A protein surface that mixes oily side chains with charged ones poses a double problem: a binder has to cover the former without stranding the latter away from water. The largely helical site studied here, on a DUF86 domain-containing protein from Candidatus Woesearchaeota, was such a surface. All structures and binding outcomes below were computed by a prediction model rather than measured.

The target sequence: MKKVHINDKNANSIIKLAYDIIMGLVRAKMLLDGYHATGQGAHEAEVSYFRLLGLKEADVQFADQLRYFRNGMLYYGTIMDKEYARKVLNFLNDKYPLLKEMTKTKR

The starting design, a 74-residue helical minibinder: MDDEALLVSLVAGYIGDPPRLQLRAGADPEEVAAEVSSLFSLFSEVVDQDSEEYRRVQREFESFMEEVERRRRQ

Predicted structure:
């Protein structure tokens, strides 16, 4: 039975996957709060919203760095390593309960 | 901590809930579908496609894509 091992070959895929989950959760929260961002400018709005959710500045800075490197992977062929991929996955795991809770319907 | 189990849990939990909330809240179905398809494609690159864990996530993905198709036709 084959298990996932973070390595340099799959690092970029893991980073992109984690980024997509993080921003999808933020986007869901934005929509629930009445922000109807569509298409243009959405990624900048999502990162800015990270700050409005009350996350610590260090967390906001990490999310912004992650967006920067994700753009590097998409547009410039940047290749990240397994150490960064593990860092990103740990960041997602650490923030996931908070972000998931925020997407539950408010009264 | 098993990296595969963590990744599967995060992806399965995501596909099962937030994209559907986005659709109900008025998000563009084409944009949401593209994002979830990209996410599933990335998941397929890092998890064994013969595993039960992959099939579980695949079922969640397929269920979601059916919901998107229904919304497109309305």
């Amino acid at each position: 039975m084959k298990k996932v091992h973070i390595n340099d070959k799959n690092a970029n895929s893991i980073i992109k996957l984690a980024y997509d989950i993080i921003m999808g959760l933020v986007r869901a929260k934005m929509l629930l709060d009445g922000y109807h961002a569509t298409g243009q400018g959405a990624h900048e709005a999502e990162v800015s919203y990270f700050r409005l959710l009350g996350l610590k500045e260090a967390d906001v800075q990490f999310a912004d760095q992650l967006r920067y490197f994700r753009n590097g992977m998409l547009y410039y062929g940047t290749i990240m390593d397994k150490e960064y991929a593990r860092k990103v996955l740990n960041f997602l795991n650490d923030k996931y309960p908070l972000l998931k809770e925020m997407t539950k319907t408010k009264r | 901590m098993d990296d595969e189990a963590l990744l599967v849990s995060l992806v399965a939990g995501y596909i099962g809930d937030p994209p559907r909330l986005q659709l109900r809240a008025g998000a563009d179905p084409e944009e949401v579908a593209a994002e979830v398809s990209s996410l599933f494609s990335l998941f397929s690159e890092v998890v064994d496609q013969d595993s039960e864990e992959y099939r579980r996530v695949q079922r969640e993905f397929e269920s979601f894509m059916e919901e998107v198709e229904r919304r497109r036709r309305q």

Trial 1 made the binder swap p.Leu10Lys in the first helix, where leucine had rested against target Leu92 and Tyr96. The prediction: essentially no change in binding. Lysine touched the same residues, probably through its long hydrocarbon stem, while binder Leu39 lost contact with target Ile21. The swap was not kept.

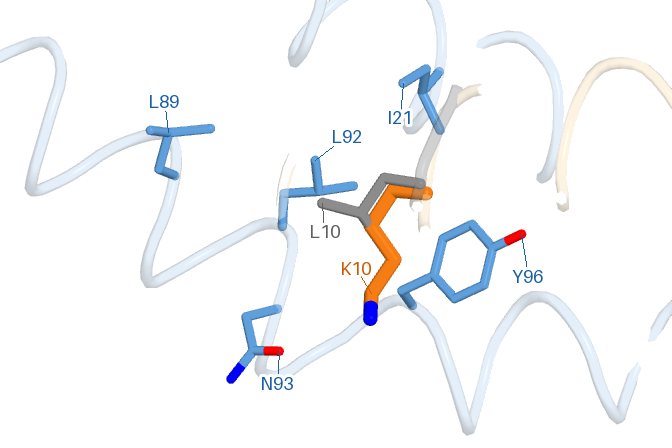
The swap p.Leu10Lys near target Leu92 and Tyr96, with the old side chain in gray, the new one in orange and target residues in blue. Throughout, dashed lines are the polar contacts of just the one model drawn; some don't hold up in repeat predictions, and the text doesn't count them.

Trial 2 evaluated p.Asp3Leu, p.Leu39Tyr and p.Phe43Tyr. Asp3 had touched target Ile6 and formed a salt bridge with target Arg86. In the third helix, Leu39 had covered target Leu17 and Ile21, and Phe43 had grazed that leucine. The variant was predicted to bind far more loosely than the starting design. It had no reliable placement on the target. Leucine could not have kept the salt bridge, but the tyrosines may also have contributed.

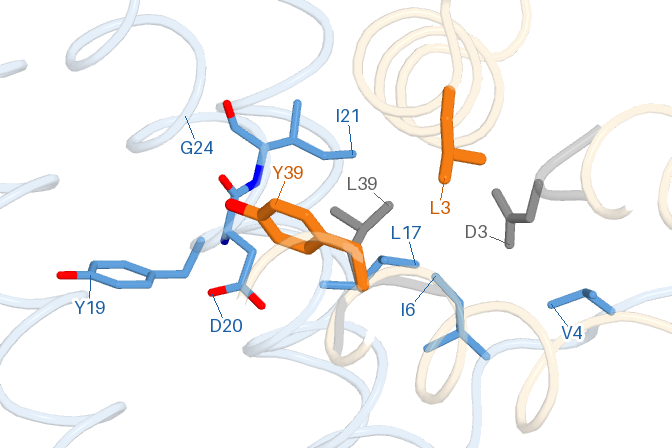
The swaps p.Asp3Leu and p.Leu39Tyr, overlaid on the earlier pose, with target Ile6, Leu17 and Ile21.

Trial 3 introduced p.Leu7Lys where the first helix met target Leu17. With it in place, the target was predicted to be engaged far worse. No trustworthy complex emerged. This position, unlike position 10, may have left a charged tip no route to water.

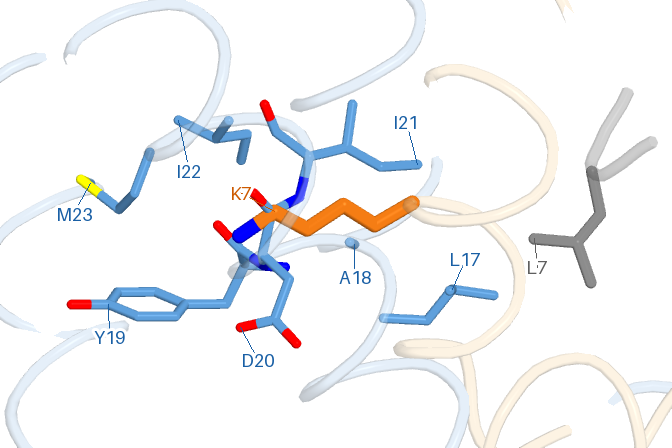
The swap p.Leu7Lys, overlaid on the earlier pose, with target Leu17 and Ile21.

Trial 4 combined p.Asp2Ser, p.Ala25Ile and p.Phe43Asn. Asp2 and Phe43 had only brushed target Lys3 and Leu17, respectively, while Ala25, in the second helix, had met target Leu31. The computed result: a far worse binder. Its position on the target was uncertain, and the modest original contacts did not explain so large a loss.

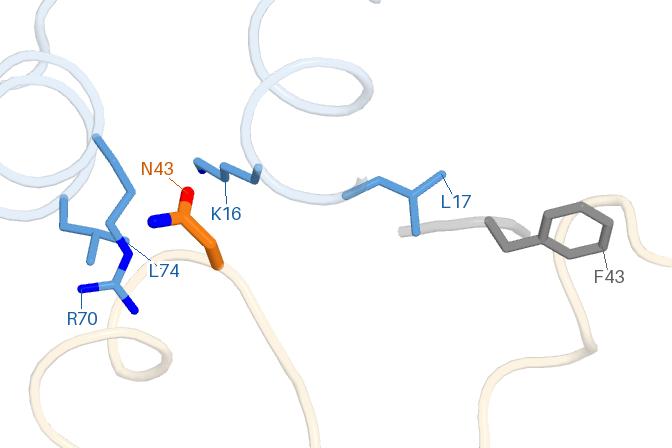
The swap p.Phe43Asn, overlaid on the earlier pose, with target Lys16 and Leu17.

Trial 5 tested p.Asp3Glu, p.Glu4Ile and p.Leu39Tyr. Asp3 had paired with target Arg86, Glu4 had lain against target Lys3 and Val4, and Leu39 against target Leu17 and Ile21. The model made this a looser binder than the starting design. Glu3 preserved the salt bridge, but Ile4 reached only target Val4, and Tyr39 turned to target Asp20, hydrogen bonding to its backbone. Uncovering the oily pair was a plausible cost.

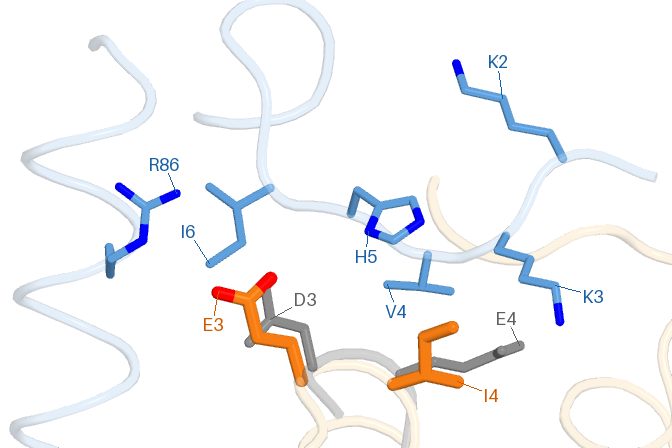
The swaps p.Asp3Glu and p.Glu4Ile with target Lys3, Val4, Ile6 and Arg86.

Trial 6 brought p.Glu4Phe, p.Leu6Ser and p.Val46Trp. The old residues had touched target Lys3 and Val4, Leu89 and Asn93, and Asn10 and Ile14, respectively. The target was engaged worse in the prediction. Phe4 retained target Val4, Ser6 hydrogen bonded to target Asn93 but left Leu89, and Trp46 spread across target Val4, Ser13, Ile14 and Leu17. Binder Leu7 and Val11 lost target Leu17, and binder Glu45 its hydrogen bond to target Ser13, suggesting that the large ring displaced its neighbors.

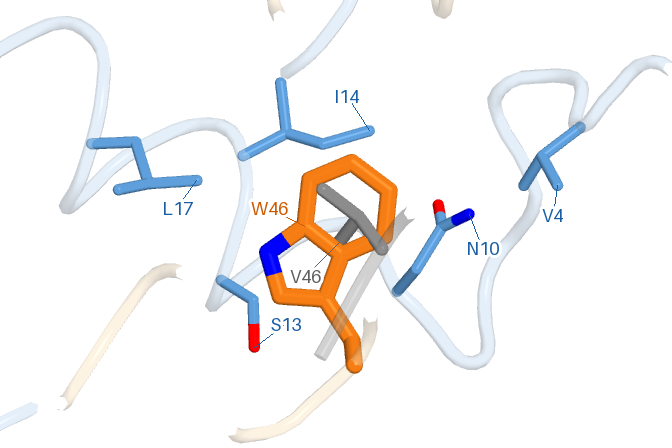
The swap p.Val46Trp with target Val4, Asn10, Ser13, Ile14 and Leu17.

Trial 7 made p.Asp3Ser, p.Leu10Asn and p.Tyr14Asn. Asp3 had held target Arg86, Leu10 had met target Leu92 and Tyr96, and Tyr14 had covered target Ile21, Gly24 and Leu25. The prediction: a far worse binder. The model could not settle on a complex, perhaps because small polar residues replaced both a charge and much of the first helix's oily face.

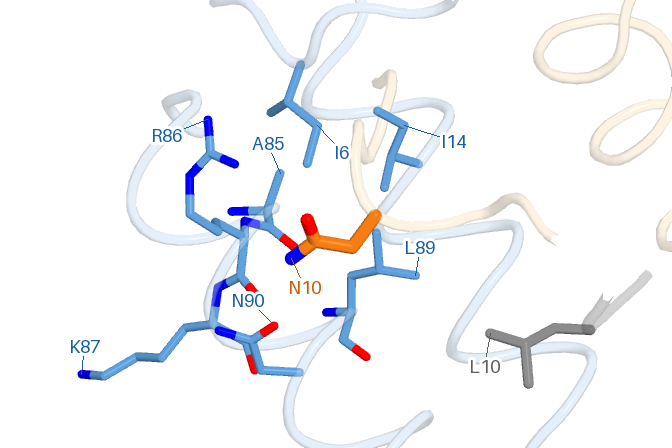
The swap p.Leu10Asn, overlaid on the earlier pose, with target Ile14, Arg86 and Leu89.

Trial 8 evaluated p.Asp3Arg alone, reversing the charge that had faced target Arg86. The variant was expected to bind far more loosely than the starting design. No dependable pose remained. Turning attraction into repulsion was the likely cause, and the earlier uncharged replacements were consistent with a need for an acid here.

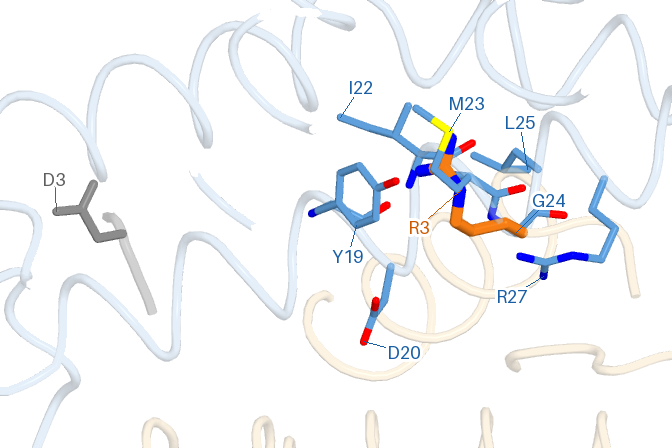
The swap p.Asp3Arg, overlaid on the earlier pose, with target Asp20, Gly24 and Arg27.

Trial 9 introduced p.Gly13Asp in the first helix, where glycine had offered only a backbone hydrogen bond to target Lys100. With aspartate in place, the target was predicted to be engaged better. The new side chain formed a salt bridge with that lysine and both touched and hydrogen bonded to target Tyr96, apparently exploiting polar partners already within reach. This became the best design so far.

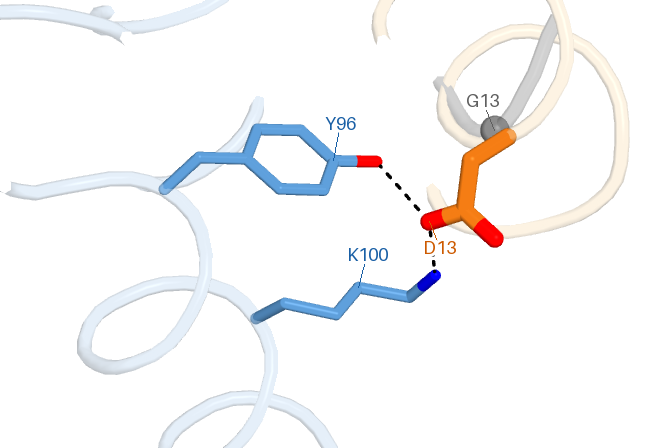
The swap p.Gly13Asp with target Tyr96 and Lys100.

Trial 10 added p.Leu6Thr, p.Tyr14Met and p.Leu39Val to that design. Leu6 had touched target Leu89 and Asn93, Tyr14 target Ile21, Gly24 and Leu25, and Leu39 target Leu17 and Ile21. The computed outcome: a worse binder. Thr6 lost target Leu89, Val39 lost target Ile21, and Met14 lost target Leu25 along with a backbone hydrogen bond to target Tyr96. Thinner hydrophobic coverage probably outweighed a new hydrogen bond from binder Ser38 to target Asp20.

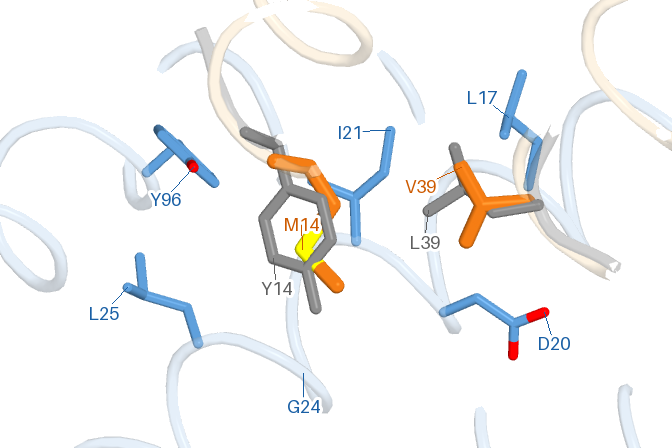
The swaps p.Tyr14Met and p.Leu39Val with target Leu17, Ile21, Leu25 and Tyr96.

Trial 11 tested p.Glu4Arg, p.Leu21Arg and p.Leu39Trp. Glu4 had touched target Lys3 and Val4, hydrogen bonding to the valine's backbone. Leu21, in the second helix, had met target Thr103, and Leu39 target Leu17 and Ile21. The predicted binding was far looser than that of the best design so far. Arg4 hardly reached the target, and Trp39 exchanged target Ile21 for Asp20. Arg21 hydrogen bonded to the backbone of target Thr103 but sat near target Lys100, so repulsion may have compounded poorer packing.

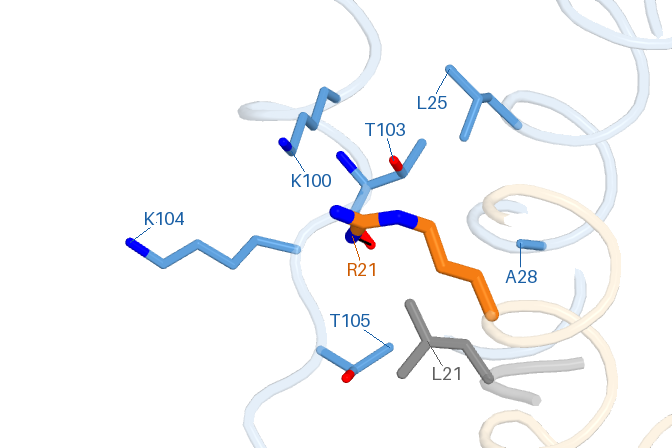
The swap p.Leu21Arg with target Lys100 and Thr103.

Trial 12 combined p.Glu4Met, p.Glu35Arg and p.Leu42Thr. Glu4 had held target Lys3 and Val4. In the third helix, Glu35 had formed a salt bridge with target Arg27, and Leu42 had touched target Ser13, Lys16 and Leu17. With these swaps, the modelled target was engaged better. Met4 moved to target His5, Thr42 kept leucine's partners, and Arg35 lay against target Arg27 despite their like charges. Binder Leu7 gained target Leu89 and binder Ser38 hydrogen bonded to target Lys16, though binder Val11 lost target Leu17. A subtle reseating may have helped, but no single swap could be credited. All three were carried forward with Asp13.

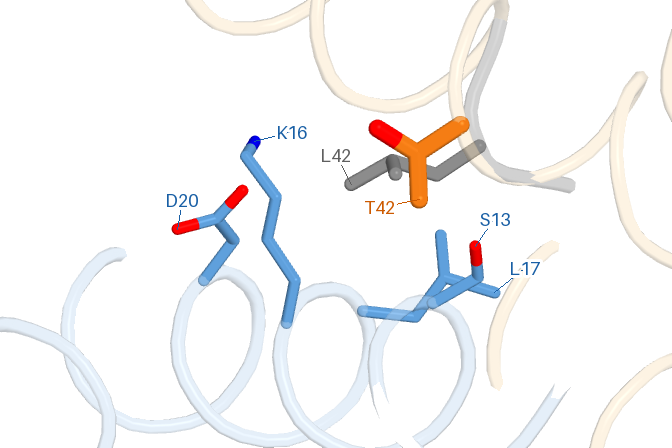
The swap p.Leu42Thr with target Ser13, Lys16, Leu17 and Asp20.

Trial 13 made p.Asp13Gly, p.Ala25Leu and p.Arg35Glu. Asp13 had linked target Tyr96 and Lys100, Ala25 had touched target Leu31, and Arg35 target Arg27. The prediction: a worse binder. Glu35 restored the salt bridge and Leu25 additionally reached target Leu32, but Gly13 scarcely met its former partners, and binder Asp3 lost a contact with target Leu89. Removing Asp13 was a possible cause, though it was not isolated.

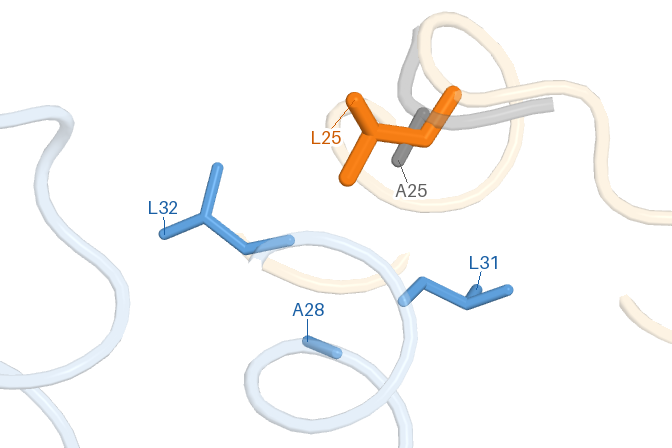
The swap p.Ala25Leu with target Ala28, Leu31 and Leu32.

Trial 14 evaluated p.Asp2Thr, p.Tyr14Phe and p.Arg20Leu. Asp2 had by now paired with target Lys3, Tyr14 had covered target Ile21, Gly24 and Leu25, and Arg20 had no stable partner. The variant was predicted to bind about as tightly as the best design so far, which stayed. Phe14 reproduced tyrosine's contacts, suggesting that the hydroxyl was dispensable. Neither Thr2 nor Leu20 held the target, while binder Leu21 and Leu39 lost target Leu32 and Ile21, respectively.

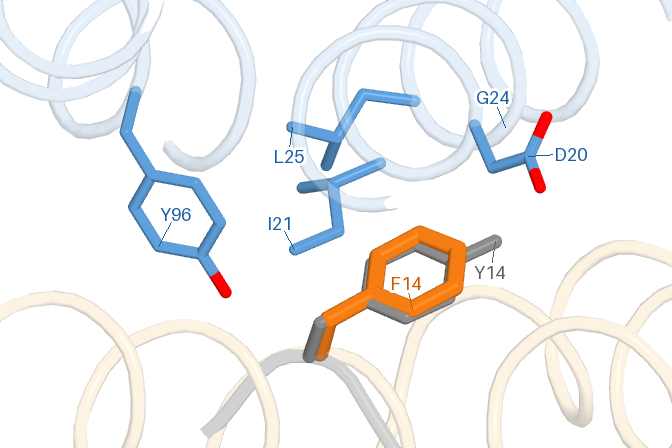
The swap p.Tyr14Phe with target Ile21, Gly24, Leu25 and Tyr96.

Trial 15 introduced p.Met4Glu, p.Asp13Gly and p.Leu21Ala. The old residues had touched target His5, Tyr96 and Lys100, and Leu32 and Thr103, respectively. The target was engaged about equally well in the model, and the swaps were not kept. Glu4 returned to target Lys3 and Val4, and Ala21 barely reached target Thr103. The backbone of Gly13 hydrogen bonded to target Tyr96 and Lys100, while binder Asp3 gained a hydrogen bond to the backbone of target Ile6. These bonds may have compensated for the missing aspartate.

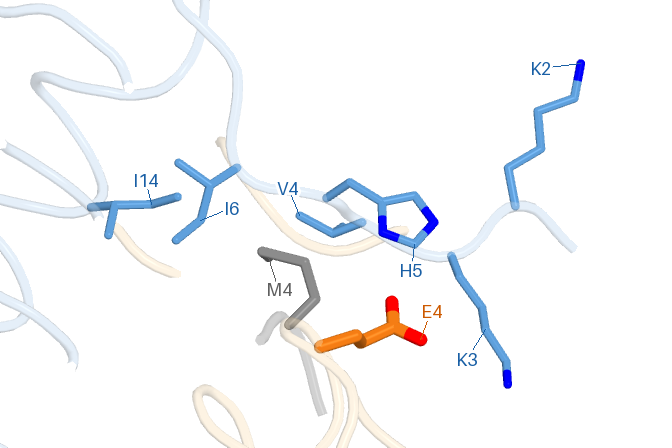
The swap p.Met4Glu with target Lys3, Val4 and His5.

Trial 16 brought p.Asp3Val, p.Leu7Trp and p.Asp48Asn. Asp3 had touched target Ile6 and Leu89 while pairing with Arg86, Leu7 had spanned target Leu17 and Leu89, and the loop residue Asp48 had skimmed target Lys2. The computed outcome: a far worse binder. No credible arrangement was found. Losing the acid and crowding position 7 were both plausible causes.

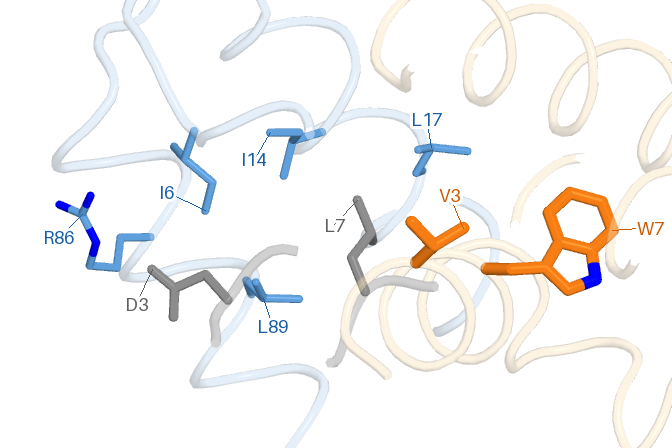
The swaps p.Asp3Val and p.Leu7Trp, overlaid on the earlier pose, with target Ile6, Leu17, Arg86 and Leu89.

The overall best came from trial 12 and carried p.Glu4Met, p.Gly13Asp, p.Glu35Arg and p.Leu42Thr. It was predicted to bind far better than the start, with a confidently modelled interface.

Its sequence: MDDMALLVSLVADYIGDPPRLQLRAGADPEEVAARVSSLFSTFSEVVDQDSEEYRRVQREFESFMEEVERRRRQ

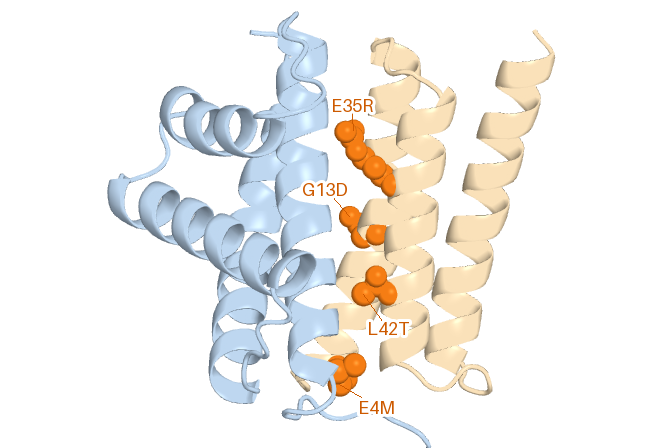
The final complex, with the target in pale blue, the binder in pale orange and side chains that differ from the start as orange spheres.

The predictions favored a hydrophobic center flanked by acids. On the binder, that meant leucines at positions 6, 7 and 39 covering target Leu89, Leu17 and Ile21, and tyrosine or phenylalanine at 14 over target Ile21, Gly24 and Leu25. Position 10 accepted leucine or lysine against target Leu92 and Tyr96. Aspartate was preferred at 3, facing target Arg86, and helpful but not indispensable at 13, facing target Tyr96 and Lys100. Met4, Arg35 and Thr42 were supported only as a group.

The clearest things to avoid, by these predictions, were arginine at binder position 3 and lysine at 7. Evidence from combined swaps also argued against uncharged residues at 3, shorter side chains at 6 and 39, large rings at 7, 39 and 46, and a positive charge at 21, near target Lys100.